Q: The target is a bacterial anti-sigma factor antagonist: MTVETKENGNEITIKPVGRLDTTTAPQLEIQINAVLEKAEQLILDFEELEYLSSAGLRVLLSAHKAFMKKGSGKMLICHVNETIYEVFEVTGFLDILNIE

The starting antibody Fv, numbered sequentially along each chain, is: VH: QVQLTESGPGLVAPSQSLSITCTVSGFSHKNRAVHWVRQPPGKGLEWLVVITYGGSAFYNSALKSRLSISKDNSKSQVFLKMNSLQTDDTAMYYCARDEGIRYWGQGTTLTVSS VL: DIELTQSPATLSVTPGDSVSLSCRASQSILDLLHWYQQKSHESPRLLIKYADELASGIPSRFSGSGSGTDFTLSINSVETEDFGMYFCQQMSVYSLTFGGGTKLEIK

Backbone model:
């Protein structure tokens, strides 16, 4: 998995490419944590993300909880393919994450 | 604000099939997956199946040979069918949705008895 | 399937006591575990989502902790409306599974 990061002031876009699984989820977690304090908007662009495991779900949930604890900023997930969207639907993540 | 209402036959003989309906209503409710869960009298909860808004289904592995699920989005209805009923299928049957399984219907009782 | 083992099966307490209920998973479910309360003749009510996040409308005397295989629901200063059944449920691996429940009853 590769991760591309783009910063425009306090708006940070992170674009993971390939698979979010047990072996690759820590890479995304590190990138999110590195920008958490300064991000007023974090955009996770899933355009090139093919697969999401429960380890990937944990990273997204952890980030959600971190923004809630921080009390400022927000996380948005965009360009989710149908397979990943179904994972979010059946796990209840559509009701707690901002997914476009 | 989301409301779920189960409806079913109440009493069914062994070896027959169950058909129950979950109707989802409420002002401006979102398009979400619906789960079926059952509870035998005085016992715990057993998850049966989920159907996504788009119609994909995932079944309890122990029961999948007897279960089928379908939906009619235009009526906001989900249909559960269970074949080859036995007396130990006697239970309260619930549909539930949102945040995984947050909003539950009141349930509909199925009794399987000759 | 992932087995969830709840203990104790029954817990008898006096209102005002603080209690902890255990849920143990047969393999790691990360923090994808929910807790439900069910009173007699009612549908289950979501209390805690994702191991430690309080559901909307739930009193702050309820809290959850744990990750991986060992999870705890805590009730600080039990109130009379808290008596009933408590179930844990995992959402990590299909088929989804529930624990066998803990009955919280008045002593």
């Amino acid at each position: 998995m590769t991760v591309e990061t783009k910063e425009n002031g306090n708006e940070i876009t992170i674009k993971p490419v390939g698979r979010l699984d047990t072996t690759t989820a820590p890479q995304l977690e590190i990138q999110i944590n590195a920008v958490l304090e300064k991000a007023e908007q974090l955009i996770l662009d899933f355009e090139e993300l093919e697969y999401l495991s429960s380890a990937g779900l944990r990273v997204l949930l952890s980030a959600h909880k971190a923004f809630m604890k921080k009390g400022s900023g927000k996380m948005l997930i965009c360009h989710v393919n149908e397979t990943i969207y179904e994972v979010f639907e059946v796990t209840g993540f559509l009701d707690i994450l901002n997914i476009e | 604000q989301v409301q779920l209402t189960e409806s079913g036959p109440g009493l069914v003989a062994p070896s027959q099939s169950l058909s129950i309906t979950c109707t989802v209503s409420g002002f401006s409710h979102k398009n979400r997956a619906v789960h079926w869960v059952r509870q035998p009298p005085g016992k715990g909860l057993e998850w049966l199946v989920v159907i996504t808004y788009g119609g994909s289904a995932f079944y309890n592995s122990a029961l999948k040979s007897r279960l089928s699920i379908s939906k009619d989005n235009s009526k906001s209805q989900v249909f559960l069918k269970m074949n080859s009923l036995q007396t130990d299928d006697t239970a309260m049957y619930y549909c539930a949705r949102d945040e995984g399984i947050r909003y539950w219907g009141q349930g509909t009782t199925l009794t399987v008895s000759s | 399937d992932i087995e969830l083992t709840q203990s104790p099966a029954t817990l008898s307490v006096t209102p005002g006591d603080s209690v902890s209920l255990s849920c143990r998973a047969s393999q790691s479910i990360l923090d994808l575990l929910h807790w439900y309360q069910q009173k007699s003749h009612e549908s289950p009510r979501l209390l805690i989502k994702y191991a430690d996040e309080l559901a909307s409308g739930i009193p702050s005397r309820f809290s959850g902790s744990g990750s991986g295989t060992d999870f705890t629901l805590s009730i600080n200063s039990v109130e009379t409306e808290d008596f009933g059944m408590y179930f844990c449920q995992q959402m990590s691996v299909y088929s989804l599974t529930f624990g066998g429940g803990t009955k919280l009853e008045i002593k």

A: Every structure and binding effect discussed here is inferred by computation, not observed.

Q: What does heavy-chain A33V with light-chain Y94W do?

A: This mutant is predicted to bind much more weakly than the start. Heavy-chain A33 sits against target E89 and hydrogen-bonds to it through its backbone, while light-chain Y94 rests on target V90 and bonds to its backbone. Larger side chains may crowd either site, but the mutant has no reliable pose to show which.

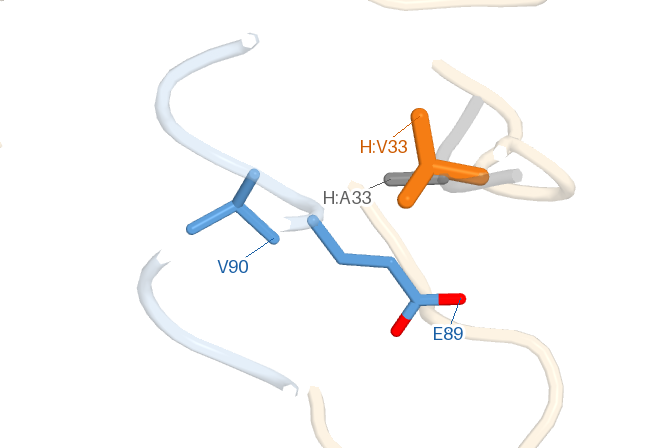
Heavy-chain A33V by target E89 and V90, with the old side chain gray, the new one orange and target residues blue. Each close-up shows one of several predicted models, with close polar atoms joined by dashes; only those that persist from model to model count as bonds in the text.

Q: And heavy-chain N31R?

A: It is predicted to bind more tightly and becomes the running best. In CDR-H1, the asparagine only grazes target E89, and the arginine grazes E89 and L94. These contacts don't explain the gain, though positive charge may suit this acidic region.

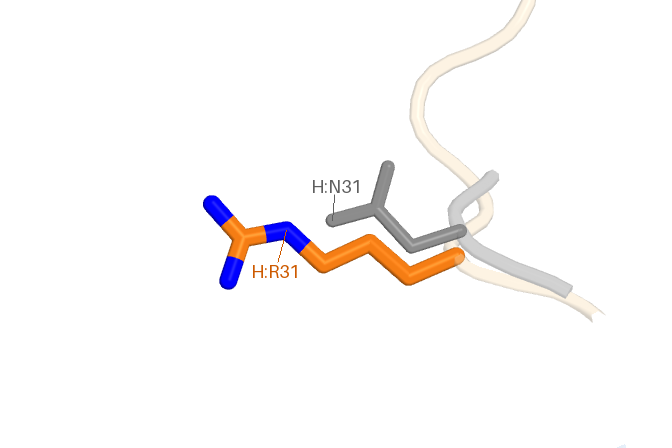
Heavy-chain N31R, with no target residue near enough to draw.

Q: How does light-chain Y50S/Y94L fare?

A: Predicted binding is weaker than for the running best. Light-chain Y50 covers target L61, F93 and I96; serine keeps only I96 of these, though it adds a hydrogen bond to K65. Leucine at 94 lets go of target V90. Either lost ring could be responsible.

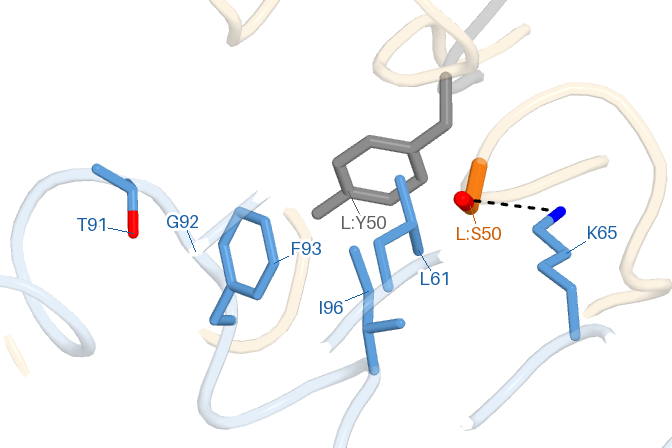
Light-chain Y50S among target L61, K65, F93 and I96.

Q: What about heavy-chain A33I alone?

A: It is predicted to bind far more weakly, with no trustworthy pose. This isolates position 33, suggesting that the space beside target E89 fits alanine but not a branched side chain.

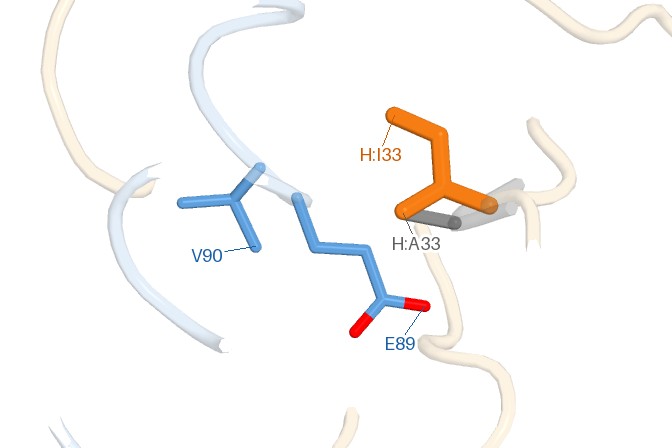
Heavy-chain A33I beside target E89 and V90.

Q: What comes of heavy-chain G100T with light-chain L32Y?

A: Much weaker binding is predicted. Threonine replaces a CDR-H3 glycine that skims target V90, T91 and G92, and it hydrogen-bonds to D95. The tyrosine keeps leucine's contact with target F93 and adds L61 and a bond to the R58 backbone. However, heavy-chain K30 and R32 lose their salt bridges to target D95, which may outweigh those additions.

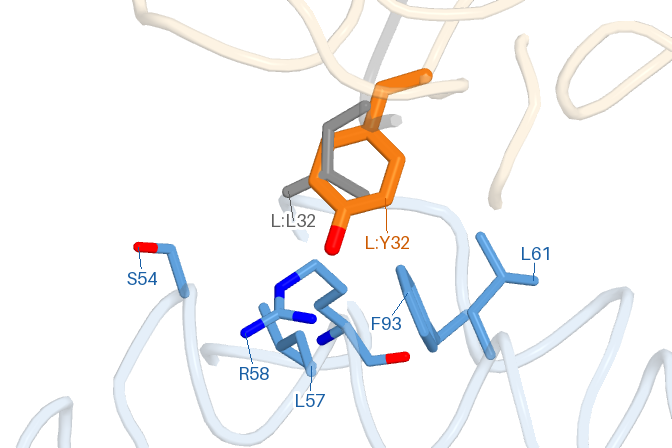
Light-chain L32Y near target R58, L61 and F93.

Q: Does light-chain D31N matter?

A: Predicted binding is about the same, so the running best stays. The aspartate's salt bridge to target K65 gives way to faint contact with R58 and L61, so that bridge seems dispensable.

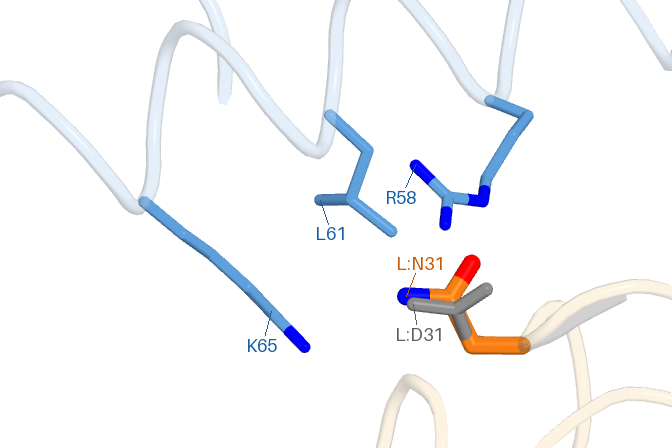
Light-chain D31N near target R58, L61 and K65.

Q: And heavy-chain T52V/S56G/G100D?

A: The mutant is predicted to bind far more weakly. Heavy-chain T52 lies against target E86 and E89, and S56 hydrogen-bonds to E86. The substitutions remove both hydroxyls and put a charge where glycine was, but without a dependable pose the cause is uncertain.

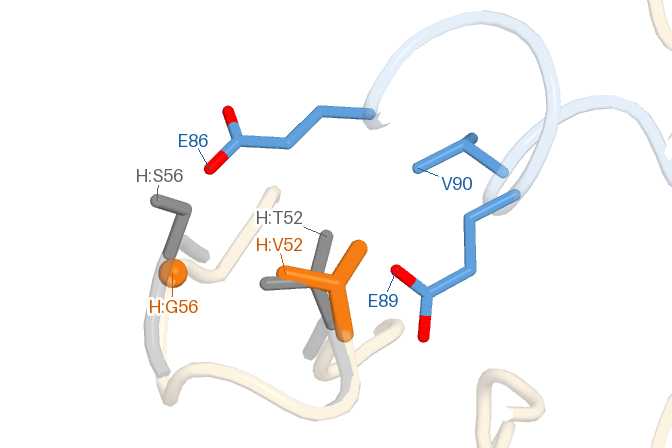
Heavy-chain T52V/S56G by target E86, E89 and V90.

Q: What does light-chain L32A do?

A: It is predicted to bind more weakly. Leucine touches target F93, whereas alanine holds no lasting contact. Heavy-chain R31 gains a salt bridge to target E82, but that apparently cannot make up for lost hydrophobic packing.

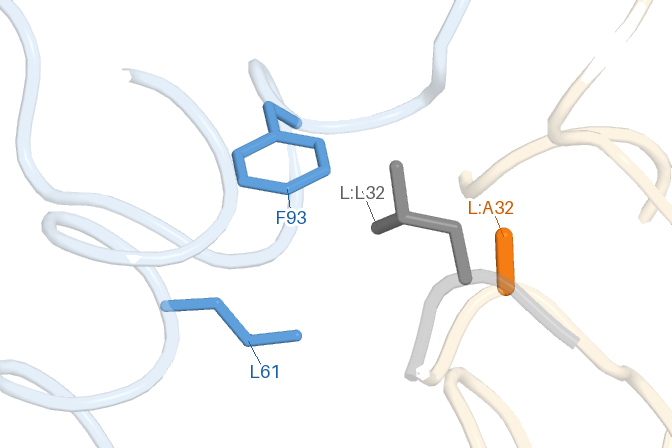
Light-chain L32A facing target L61 and F93.

Q: And light-chain E53Y?

A: The prediction is weaker binding. The CDR-L2 glutamate lies against target M68, while tyrosine settles on I96 instead. A flexible chain may fit here better than a ring.

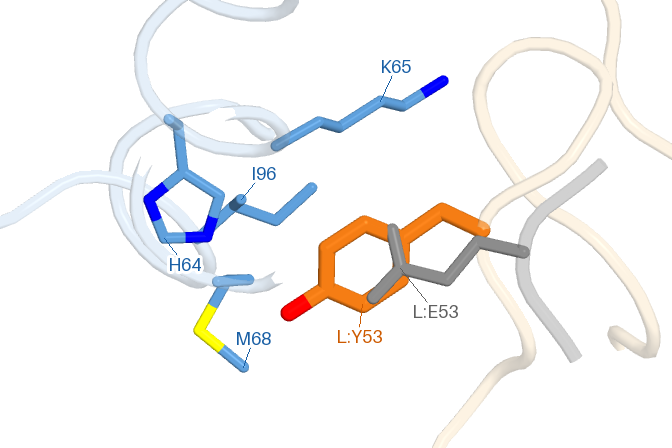
Light-chain E53Y among target H64, K65, M68 and I96.

Q: What of heavy-chain G100Y with light-chain K49V/M91T?

A: Predicted binding is much weaker, and the pose is unreliable. Light-chain M91 normally rests on target T91, and framework K49 brushes I96. All three mutants replacing heavy-chain G100 fare badly, hinting at little room there, though each carries other substitutions.

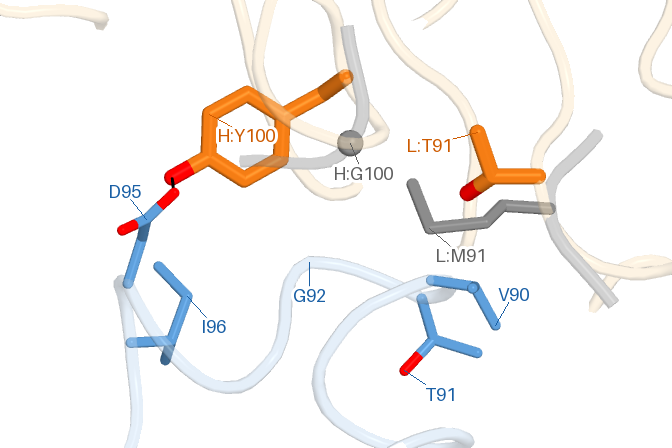
Heavy-chain G100Y and light-chain M91T near target V90, T91, G92 and D95.

Q: How about heavy-chain T52W/F58L?

A: This pair is predicted to bind more weakly. Tryptophan keeps threonine's contacts with target E86 and E89, adding V90 and a bond to the E86 backbone. But leucine gives up the phenylalanine's hold on V90, and heavy-chain S56 loses its bond to E86, so the extra bulk may only displace useful contacts.

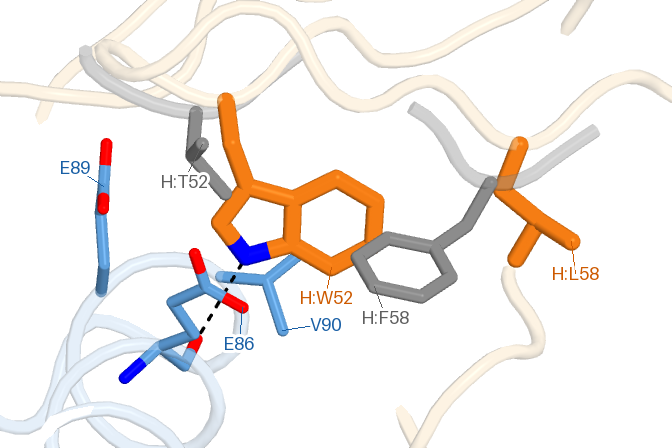
Heavy-chain T52W/F58L against target E86, E89 and V90.

Q: What happens with light-chain D31E/L32F/E53M?

A: It is predicted to bind much more tightly and becomes the running best. Where leucine meets only target F93, phenylalanine reaches S54, L57, R58, L61 and F93. Glutamate 31 leaves target K65 to lie against R58, and methionine 53 shifts from M68 to K65. The ring's broad packing is a plausible cause, but it is not isolated, and the similar tyrosine appears in a mutant that fares badly.

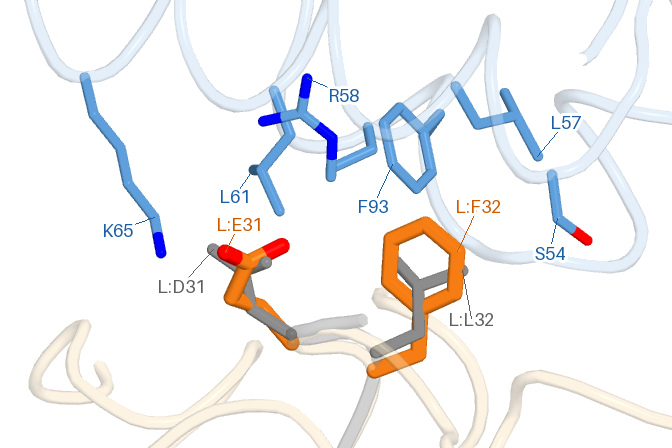
Light-chain D31E/L32F among target S54, L57, R58, L61, K65 and F93.

Q: And heavy-chain R31K/E99K with light-chain L30H?

A: Binding is predicted to be weaker. Heavy-chain E99 contacts target D95 and bonds to it through its backbone; lysine loses both, despite its complementary charge. Lysine 31 gains a backbone bond to target Y85. The histidine hydrogen-bonds to target R58 but drops leucine's contact with S54. The new bonds seem not to repay the losses.

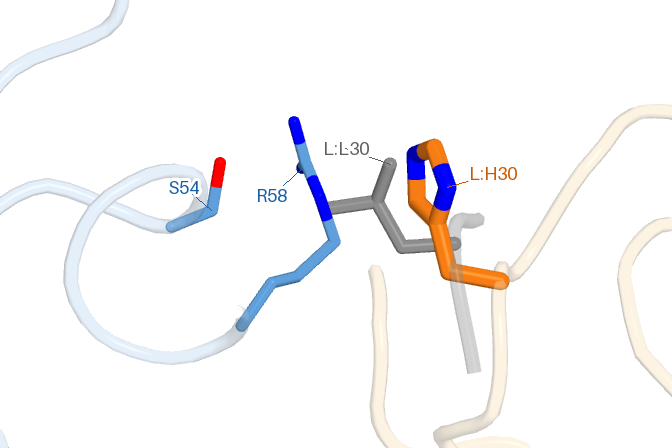
Light-chain L30H beside target S54 and R58.

Q: What about heavy-chain A33H with light-chain M53N?

A: Far weaker binding is predicted, with no credible pose. Asparagine replaces a methionine lying along target K65, and histidine again enlarges the alanine beside E89, consistent with crowding there.

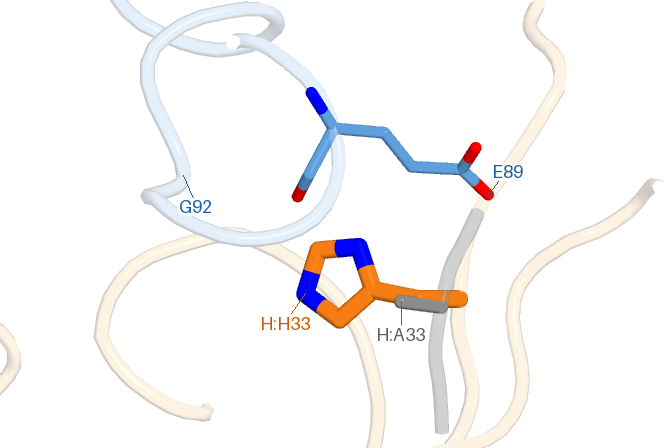
Heavy-chain A33H near target E89 and G92.

Q: How does heavy-chain R32K/S56L do?

A: It is predicted to bind more weakly. Lysine preserves arginine's salt bridge to target D95 but not its packing on L94, and leucine cannot make serine's hydrogen bond to E86. Either loss may matter.

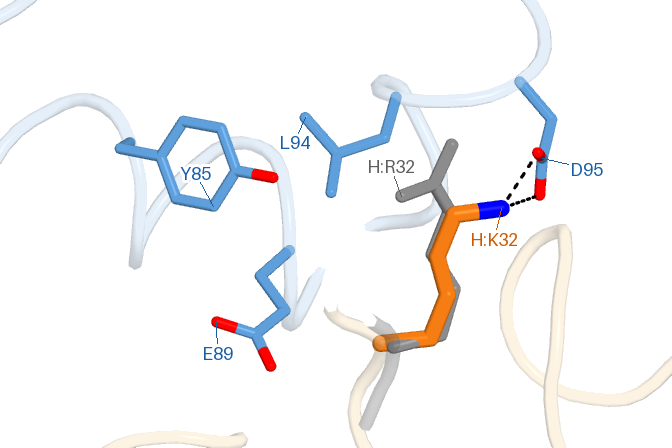
Heavy-chain R32K among target Y85, E89, L94 and D95.

Q: And heavy-chain V50G with light-chain V93I?

A: Tighter binding is predicted, making this the running best. At this stage neither valine has a stable target contact, nor does the new glycine. The CDR-L3 isoleucine, however, nestles among target S53, L57, V87 and T91, while heavy-chain T52 and light-chain Y94 gain hydrogen bonds to E86. Isoleucine may fill a hollow, and glycine may let neighbors settle.

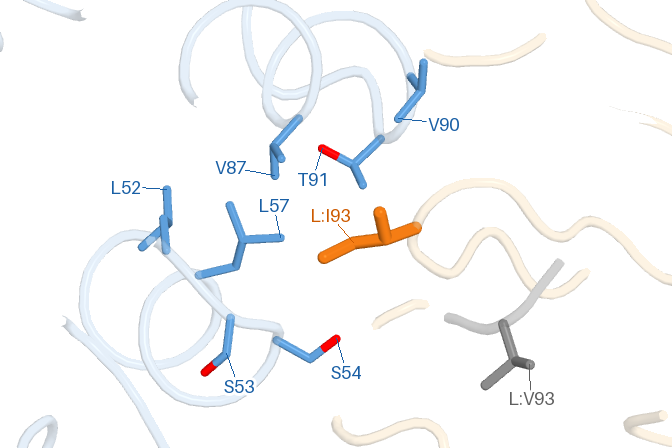
Light-chain V93I near target S53, L57, V87 and T91, with the old binder laid onto the new pose.

Q: What does light-chain L30F/E31D/M91D give?

A: The mutant is predicted to bind more weakly. Phenylalanine 30 swaps target S54 for A55, and aspartate 31 trades a salt bridge with R58 for one with K65. Aspartate 91 scarcely reaches target T91, where methionine fits closely. Light-chain F32 and I93 each lose a contact too, suggesting looser packing.

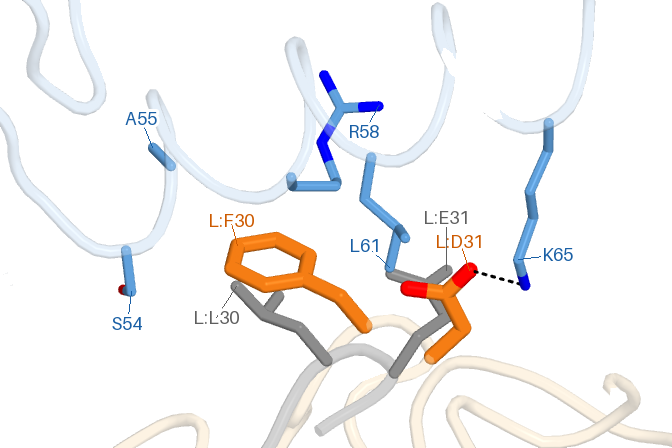
Light-chain L30F/E31D by target S54, A55, R58 and K65.

Q: And light-chain E31G/M53I/I93V?

A: Predicted binding is weaker. Glycine forfeits the salt bridge and packing with target R58, and valine keeps V87 and T91 but loses S53 and L57. Isoleucine 53 retains methionine's contacts with target K65 and M68, so the other two substitutions are likelier causes.

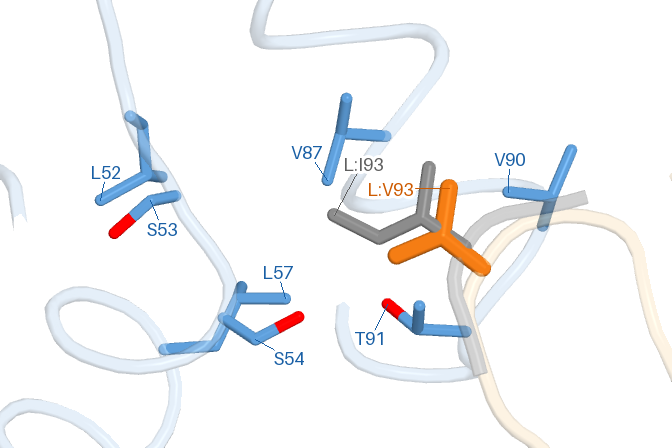
Light-chain I93V near target S53, L57, V87 and T91.

Q: Which design is best overall?

A: It carries heavy-chain N31R/V50G and light-chain D31E/L32F/E53M/V93I, and is predicted to bind much more tightly than the start, with a confidently modelled interface: VH: QVQLTESGPGLVAPSQSLSITCTVSGFSHKRRAVHWVRQPPGKGLEWLVGITYGGSAFYNSALKSRLSISKDNSKSQVFLKMNSLQTDDTAMYYCARDEGIRYWGQGTTLTVSS VL: DIELTQSPATLSVTPGDSVSLSCRASQSILEFLHWYQQKSHESPRLLIKYADMLASGIPSRFSGSGSGTDFTLSINSVETEDFGMYFCQQMSIYSLTFGGGTKLEIK

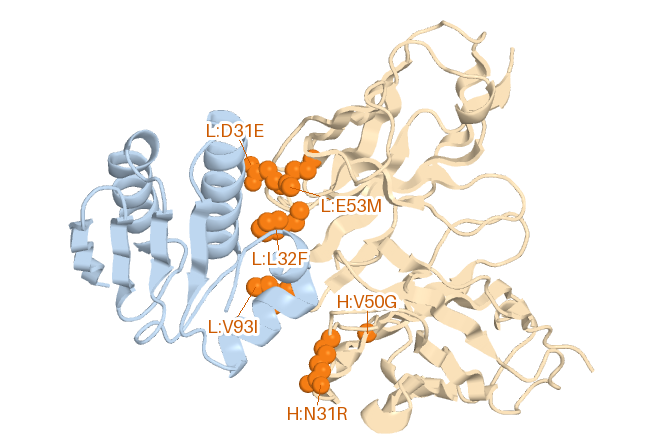
The whole final complex, with the target pale blue, the binder pale orange and side chains that differ from the start as orange spheres.

Q: What does this target want from a binder?

A: The predictions favor broad hydrophobic cover from the light chain: F32 and Y50 over target L61 and F93, I93 by L57 and V87, and M91 on T91. Light-chain E31 and D52 pair with target R58 and K65, and flexible M53 lies along K65 and M68.

For the target's acidic stretch, they favor hydroxyls at heavy-chain T52 and S56 and light-chain Y94 facing E86, heavy-chain F58 on neighboring V90, and heavy-chain R32 and E99 against D95. Arginine also beats asparagine at heavy-chain 31, for unclear reasons.

They disfavor enlarging heavy-chain A33, shrinking light-chain 32 and placing tyrosine at light-chain 53. Less certainly, they argue against replacing heavy-chain G100 or trading close packing for an extra hydrogen bond.